# A helical minibinder for a Protein NO VEIN C-terminal domain-containing protein

The target was a Protein NO VEIN C-terminal domain-containing protein from Bacteroidota. Its site spanned an N-terminal helical stretch, with both hydrophobic and charged side chains, and the neighbouring strands and loops.

Target sequence: MEQDKTPQNINDLVSEIGERMILFKLYSTIYKKEYLEIFKNYSESGYDIGIRNTKNNSKVKIEVKTRQHLVTTTAERSKNTCHFTLTENEWKCADFLIGYWIDYNDFFIVPTSKLTKTSSGKKTLYKLVFSRLKKKSMDANIYSESCTPFLNDWATILKFVDTDSLKNDSH

Starting binder, 64 residues in three helices: TLEELLQILKDNEGKLTPEQVWDIVKQMLRKIREEQKKHGVTPEQQDRMQDAEDEREFRRRRRR

A model of the two together, with the target as the first chain:
């Protein structure tokens, strides 16, 4: 069949695959914590996945970004500049960004409060900017210190979801 | 096919080991790279397209 997939359809598929992998990781992270409920957000803007704490009705909101290659600039010598970007609405609505470099199975779990504000024309954007310093092996990368605290740090989500709801109304 | 592999992930949510899930994802990535070659588009170009759409915000609201 000559049915071609357009580039946009491929991007949509990569995003869905990444979201499914992240859902699996979140289910594994909250294993045996029956008071935590993971749900996909279909009705609100600004985030993709939520985790509801049924003991106190608080909710953690997560925006997902999945990318295959991630390098956005040509390295002059040995640097590969990488970034994940949220719009201002996503930054306001989500508590976490989970950036997924799917080709390397690397996850960057970032509180949105830790993202760097930037301006692009008339828009405000929030970014995690980092470098891949070295490809260590076929399936491994070495990253700059700006992102290593967030690399595969699933435990930080547990701390946030288990915290008393008193702080979830702060800016 | 890609659709069949994605359906396997959907149907077996919570029943697969991390290794099994990653093996399925790797298979899907290989097929995606084949489709990208057919279109003459690299993963870098596709990521740039997605970044531009994310910055416009409109595309993100339609991804559900």
């Amino acid at each position: 069949m000559e049915q071609d997939k357009t580039p946009q359809n491929i991007n949509d598929l990569v995003s869905e695959i990444g979201e499914r992998m992240i859902l699996f990781k979140l289910y594994s992270t909250i294993y045996k914590k029956e008071y935590l409920e993971i749900f996909k957000n279909y009705s609100e803007s600004g985030y993709d996945i939520g985790i509801r704490n049924t003991k106190n009705n608080s909710k953690v909101k997560i925006e997902v970004k999945t990318r295959q290659h991630l390098v956005t600039t040509t390295a002059e010598r040995s640097k590969n500049t990488c970034h994940f970007t949220l719009t201002e609405n996503e930054w306001k609505c989500a508590d976490f960004l989970i950036g997924y470099w799917i080709d390397y199975n690397d996850f960057f779990i970032v509180p949105t409060s830790k993202l760097t504000k930037t301006s692009s024309g008339k828009k405000t954007l929030y970014k995690l900017v980092f470098s891949r310093l070295k490809k260590k092996s076929m399936d491994a990368n070495i990253y700059s210190e700006s992102c290593t605290p967030f690399l595969n740090d699933w435990a930080t989500i547990l701390k946030f979801v288990d915290t008393d709801s008193l702080k979830n109304d702060s800016h | 096919t890609l659709e069949e592999l994605l359906q396997i992930l959907k149907d077996n949510e919570g029943k697969l080991t991390p290794e099994q899930v990653w093996d399925i994802v790797k298979q899907m990535l290989r097929k995606i790279r084949e489709e990208q070659k057919k279109h003459g588009v690299t993963p870098e170009q596709q990521d740039r397209m997605q970044d531009a759409e994310d910055e416009r915000e409109f595309r993100r609201r339609r991804r559900r």

The structures and binding effects described here, however plausible, were predicted and not measured. Each round mutated the baseline, the best design up to that point. Target residues are labelled as such, and all others belong to the binder.

## Helix 3 and its surroundings

Round 1 introduced Q50P, and predicted affinity stayed about level. Q50 had rested against target N11 and R67, whereas the proline met target T72 in a shifted pose. Proline usually disrupts helices, and the contacts did not explain why it was tolerated. The baseline was unchanged.

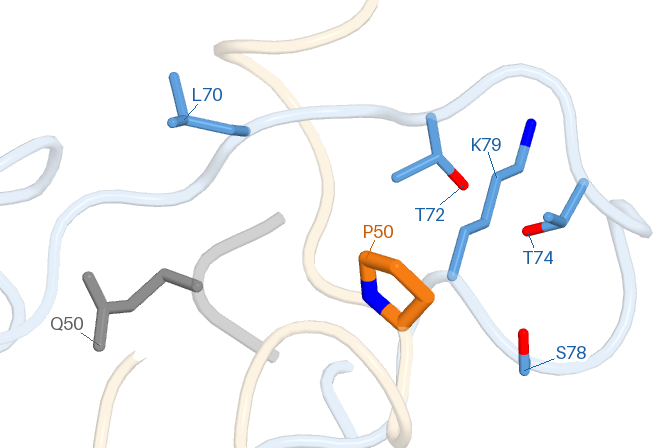
Q50P near target L70 and T72, with the old binder laid onto the new pose (old side chain gray, new one orange, target residues blue). These views use one predicted model apiece and draw its polar contacts as dashes; some don't hold up in repeat predictions, and the text doesn't count them.

With E13D, E35F and E55D in round 2, predicted affinity fell, and the set was dropped. Loop residue E13 had lain against target Y27, while E35 and E55 only grazed the target. The variant could not be placed reliably, leaving the cause unclear.

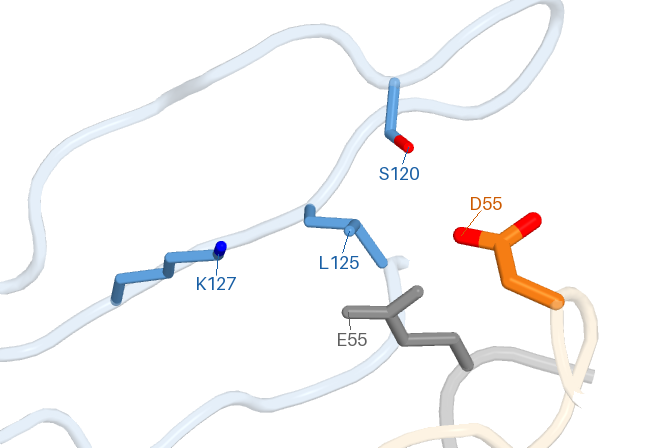
E55D near target S120, L125 and K127, with the variant laid onto the earlier pose.

Round 3 tried E53L, which was about as likely to bind as the baseline, by the model, and was not kept. E53 had only brushed target Q8, while leucine leaned on target N11. The pose moved and D47 gained a salt bridge to target R67, but H39 lost its hydrogen bond to the backbone of target K5, perhaps an even trade.

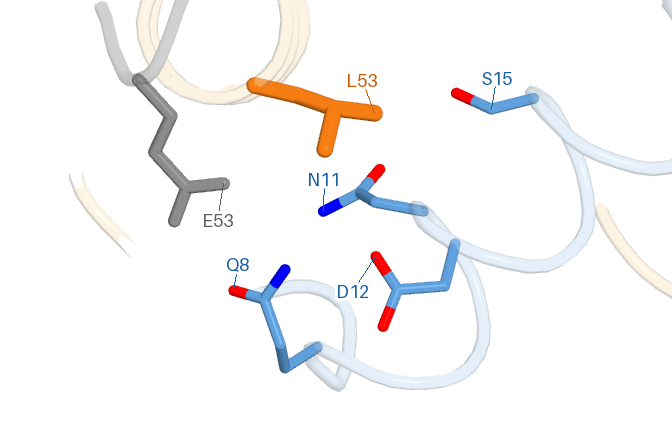
E53L beside target Q8, N11 and D12.

E57R, in round 4, raised predicted affinity sharply and became the baseline. The glutamate had touched target T87, yet the arginine found no lasting partner. Elsewhere, E35 settled against target K5 and Q46 hydrogen-bonded to target N11. Reversing the charge may have suited the acidic surface nearby, though no direct contact showed this.

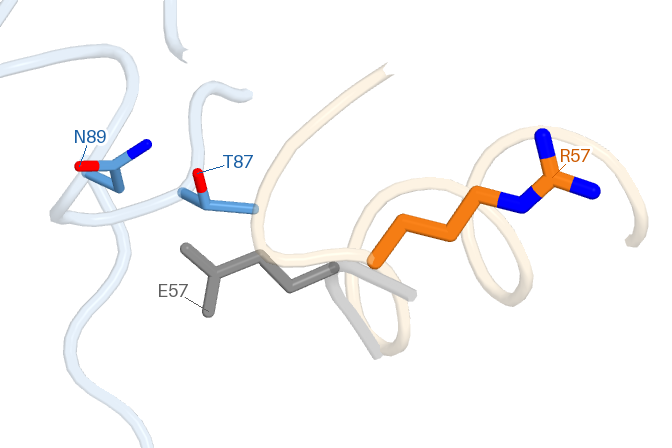
E57R near target T87 and N89.

In round 5, M49L was expected to give a weaker binder and was discarded. Methionine had packed against target P7, whereas leucine only skimmed target N11, and Q46 also lost its packing on target P7. The shorter, branched side chain probably could not reach as far.

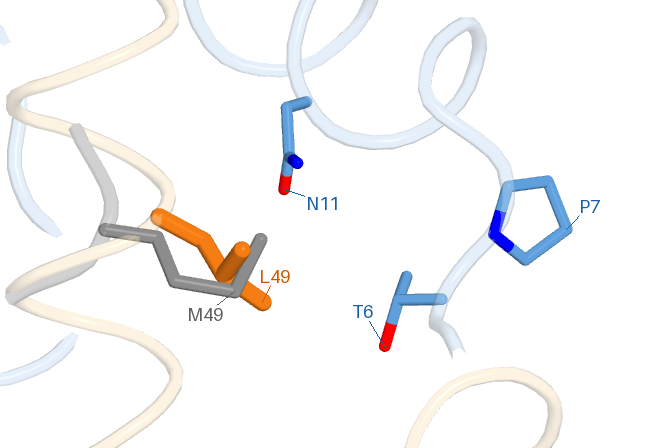
M49L beside target P7 and N11.

## Around the turn between helices 2 and 3

Round 6 combined K10L, Q36R and E55W, and the variant was far less likely to bind, by the model. K10 in helix 1 had formed a salt bridge with target E16, and Q36 in helix 2 had touched target I10 and hydrogen-bonded to target Q68. E55 was peripheral. No reliable pose emerged to single out a cause, and the baseline stood.

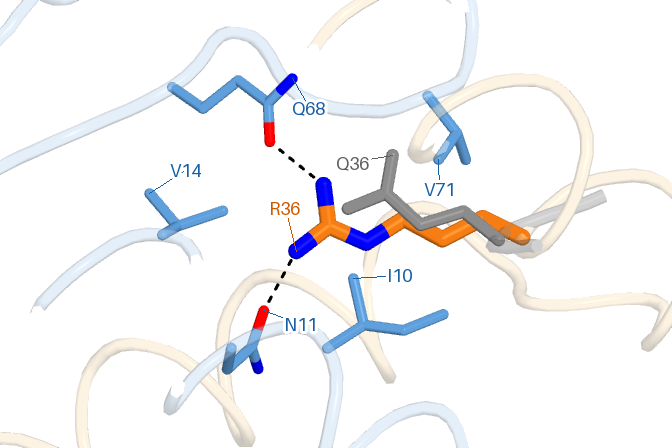
Q36R near target I10, V14 and Q68.

Q46N followed in round 7, with much lower predicted affinity, and was rejected. Glutamine had packed on target P7 and I10 and hydrogen-bonded to target N11 and the backbone of target P7. Asparagine, one carbon shorter, bonded to target T6 instead. The pose shifted, and E3, E35 and H39 lost contacts with target K5, suggesting that glutamine's reach helped seat this region.

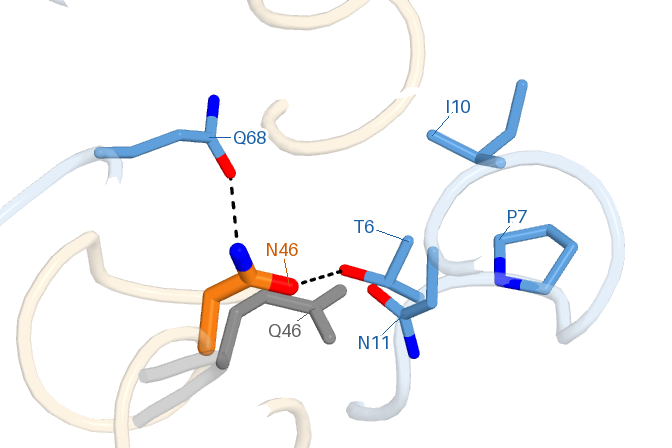
Q46N among target T6, P7, I10 and N11.

Round 8 tested E53H, and predicted affinity fell steeply, so E53 stayed. Where glutamate had made little contact, histidine packed on target N11 and D12 and hydrogen-bonded to the latter. The same contacts with target K5 disappeared, however, so fitting the ring may have cost more than it gained.

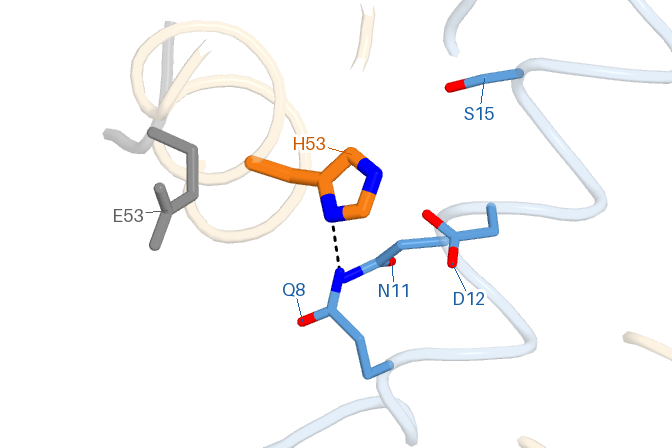
E53H beside target N11 and D12.

G14H, E44D and M49V, in round 9, were expected to make a much weaker binder and were not retained. Position 14 had no stable contact before or after. E44 had reached target H69 and M49 target P7, but their shorter replacements held neither, and the pose moved. Lost reach was a plausible cause, though the mutations were not separated.

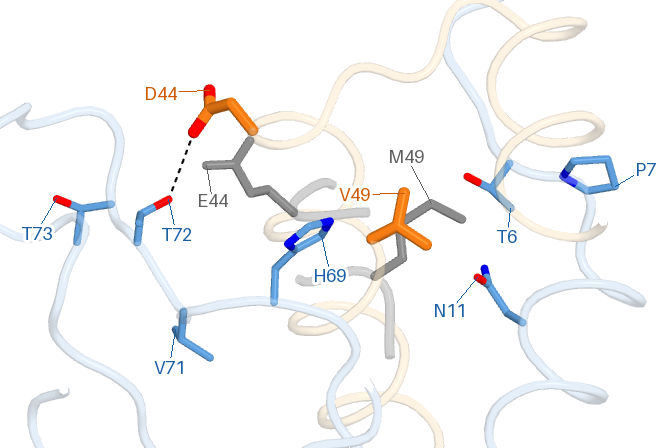
M49V and E44D near target P7, N11 and H69.

## The acidic patch and the hydrophobic face

Round 10 brought T1S, V21A and F58K, and predicted affinity rose, making this the baseline. Position 1 remained without a steady partner, and A21 kept valine's packing on target M21 and F24. F58 had scarcely met target N89, whereas K58 formed salt bridges with target E63 and E90, despite the nearby positive target K65. Elsewhere, E13 paired with target K40 and L16 packed on target F24. Charge pairing was an attractive explanation, but F58K was never tested alone.

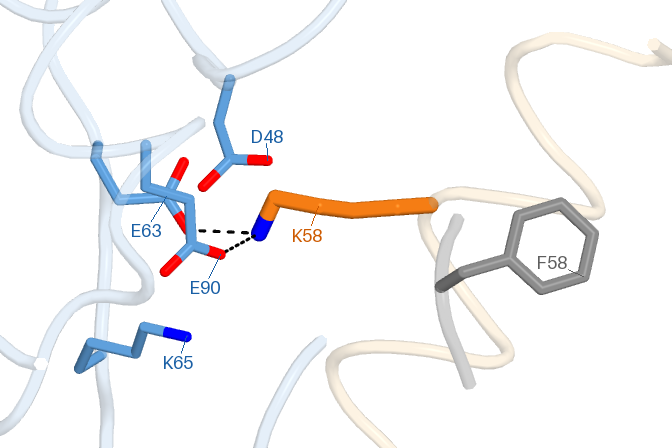
F58K among target D48, E63, K65 and E90, with the old binder laid onto the new pose.

For M49L, E53S and R57E in round 11, predicted affinity was lower, and the baseline held. Position 49 only grazed target N11 either way, and S53 hydrogen-bonded to target D12, which E53 had faced with like charge. R57 had by now formed salt bridges with target D12, E16 and E19. Glutamate gave these up and sat near the negative target E19, which probably hurt, although M49L had also been unfavorable alone.

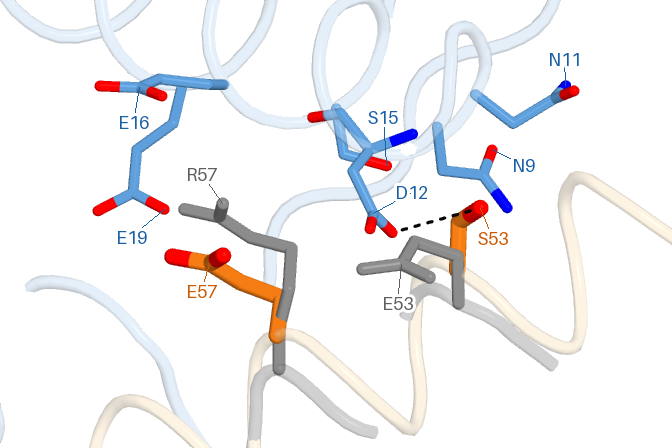
E53S and R57E facing target D12, E16 and E19.

Round 12 made L2Y, L9E and E44V, a variant much less likely to bind, by the model, and so abandoned. In helix 1, L2 had packed on target L13 and L9 on target F24, while E44 in helix 3 had touched target H69. A charge against the hydrophobic face may have been costly, but there was no dependable pose to check.

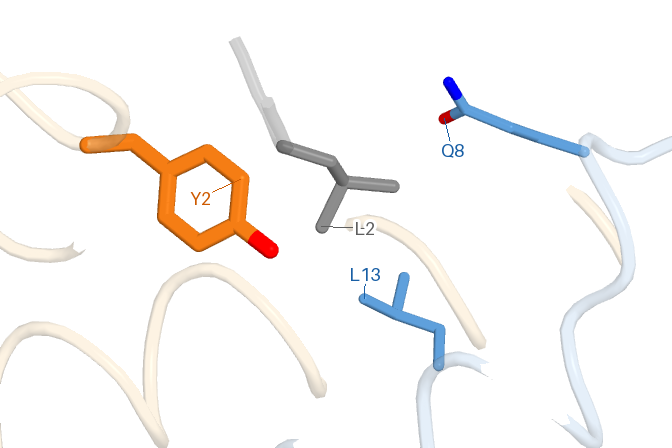
L2Y near target Q8 and L13, with the variant laid onto the earlier pose.

With G14L, W22T and H39W in round 13, predicted affinity dropped sharply, and none was kept. L14 and W39 made more contact than their predecessors, on target Y27 and on target K5, T6 and P7 respectively. T22, however, barely reached target N105, which tryptophan had covered, and L9 and L16 left target F24. Added bulk at the edges apparently did not make up for these losses.

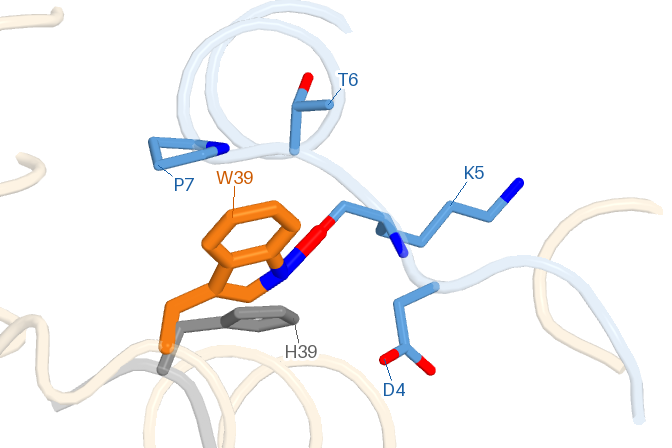
H39W against target K5, T6 and P7.

R33K, D47E and M49L, in round 14, were expected to yield a weaker binder and were set aside. K33 preserved the salt bridge to target D103, and position 49 stayed marginal. D47 had hydrogen-bonded to the backbone of target Q68, H69 and L70, whereas E47 merely touched target L70. The shorter acid seemed to fit that loop better, although M49L again clouded the comparison.

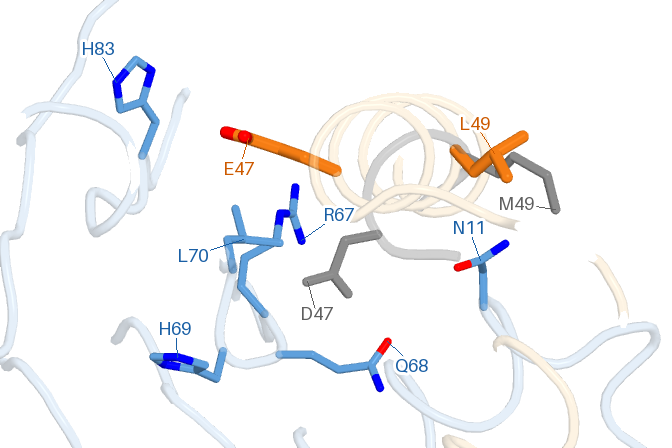
D47E and M49L near target N11, Q68, H69 and L70.

## The rim of the interface

Round 15 reversed a charge with E3K, and predicted affinity hardly moved. E3 had hydrogen-bonded to target Q8, and lysine found no stable partner, suggesting that this contact mattered little. The baseline kept E3.

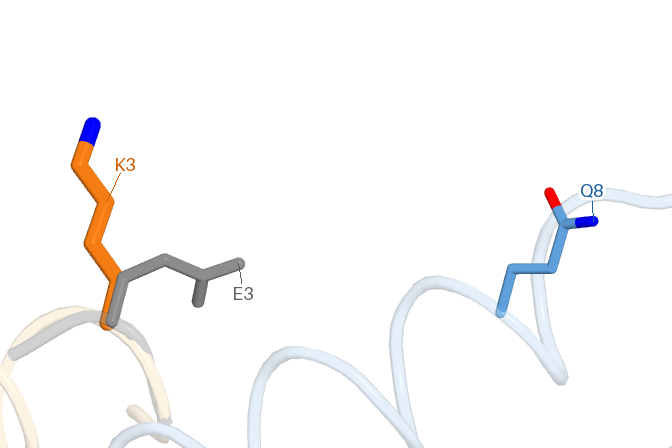
E3K near target Q8.

In round 16, L16M, E35T and E53A gave higher predicted affinity and formed the new baseline. M16 stayed on target F24, and T35 packed on target K5 and I10, where glutamate had only brushed the latter. A53 still touched target N11 and D12, but without a clashing negative charge. That relief may have helped, though the credit could not be divided, and removing the charge with leucine or histidine had not helped earlier baselines.

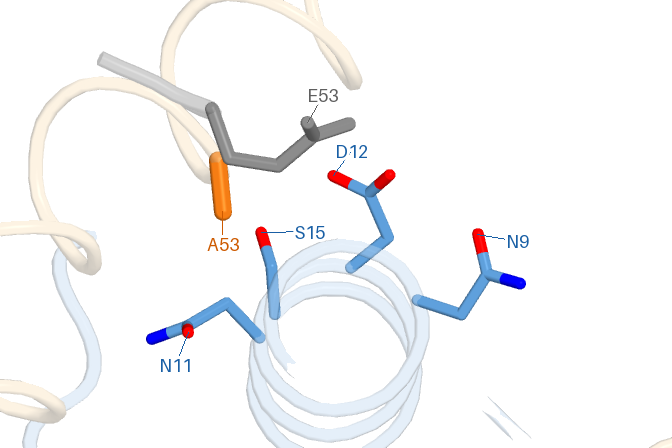
E53A beside target N11 and D12.

R62V, in round 17, left predicted affinity essentially unchanged and was not adopted. Arginine's hydrogen bond to the backbone of target E44 gave way to packing on target N41 and Y42, apparently a comparable contact.

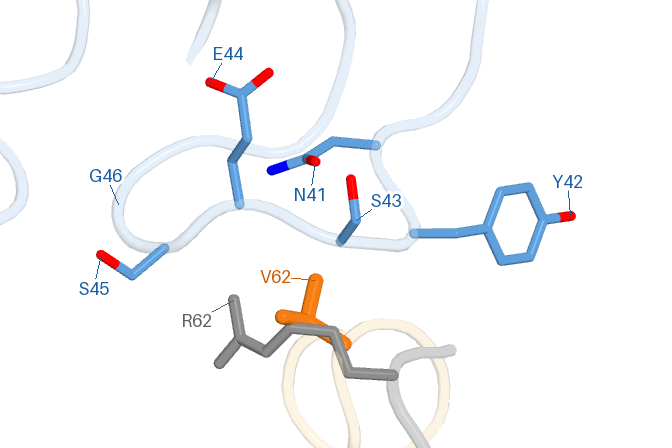
R62V beside target N41, Y42 and E44.

## The interface as a whole

The best design came from round 16 and carried T1S, L16M, V21A, E35T, E53A, E57R and F58K. Its interface was confidently modelled, and it was expected to be a much stronger binder than the start.

Final sequence: SLEELLQILKDNEGKMTPEQAWDIVKQMLRKIRETQKKHGVTPEQQDRMQDAADERRKRRRRRR

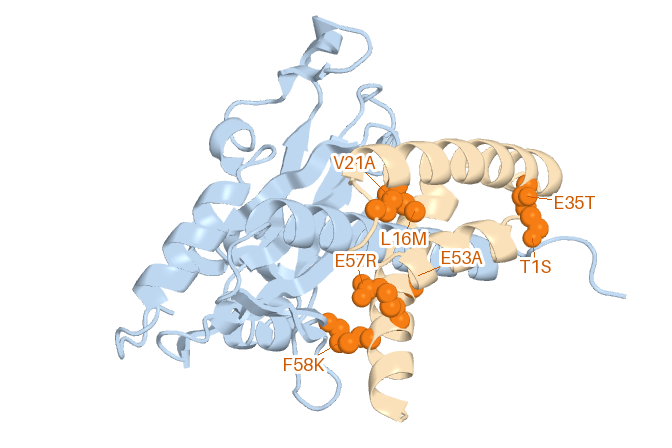
The final complex, with the target pale blue, the binder pale orange and side chains that differ from the start as orange spheres.

The predictions favored positive side chains near the end of helix 3. E57R was the only mutation that raised predicted affinity when tested alone. In the final design, R57 paired with target E19 and D48, and K58 with target D48, E63 and E90.

The favored designs also laid nonpolar L9, M16, A21, V25, M28 and I32 over target L13, I17, M21 and F24, with W22 on target N105. Long M49 and Q46 suited the surface around target P7 and N11, while D47 paired with target R67 and R33 with target D103. Small, neutral alanine fitted at position 53, and positions 3 and 62 tolerated the changes tried.

The predictions argued most directly against an acid at 57, histidine at 53, and shorter side chains at 46 or 49. On the weaker evidence of combined mutations, they also discouraged lengthening D47, shrinking W22 or placing a charge against the hydrophobic face.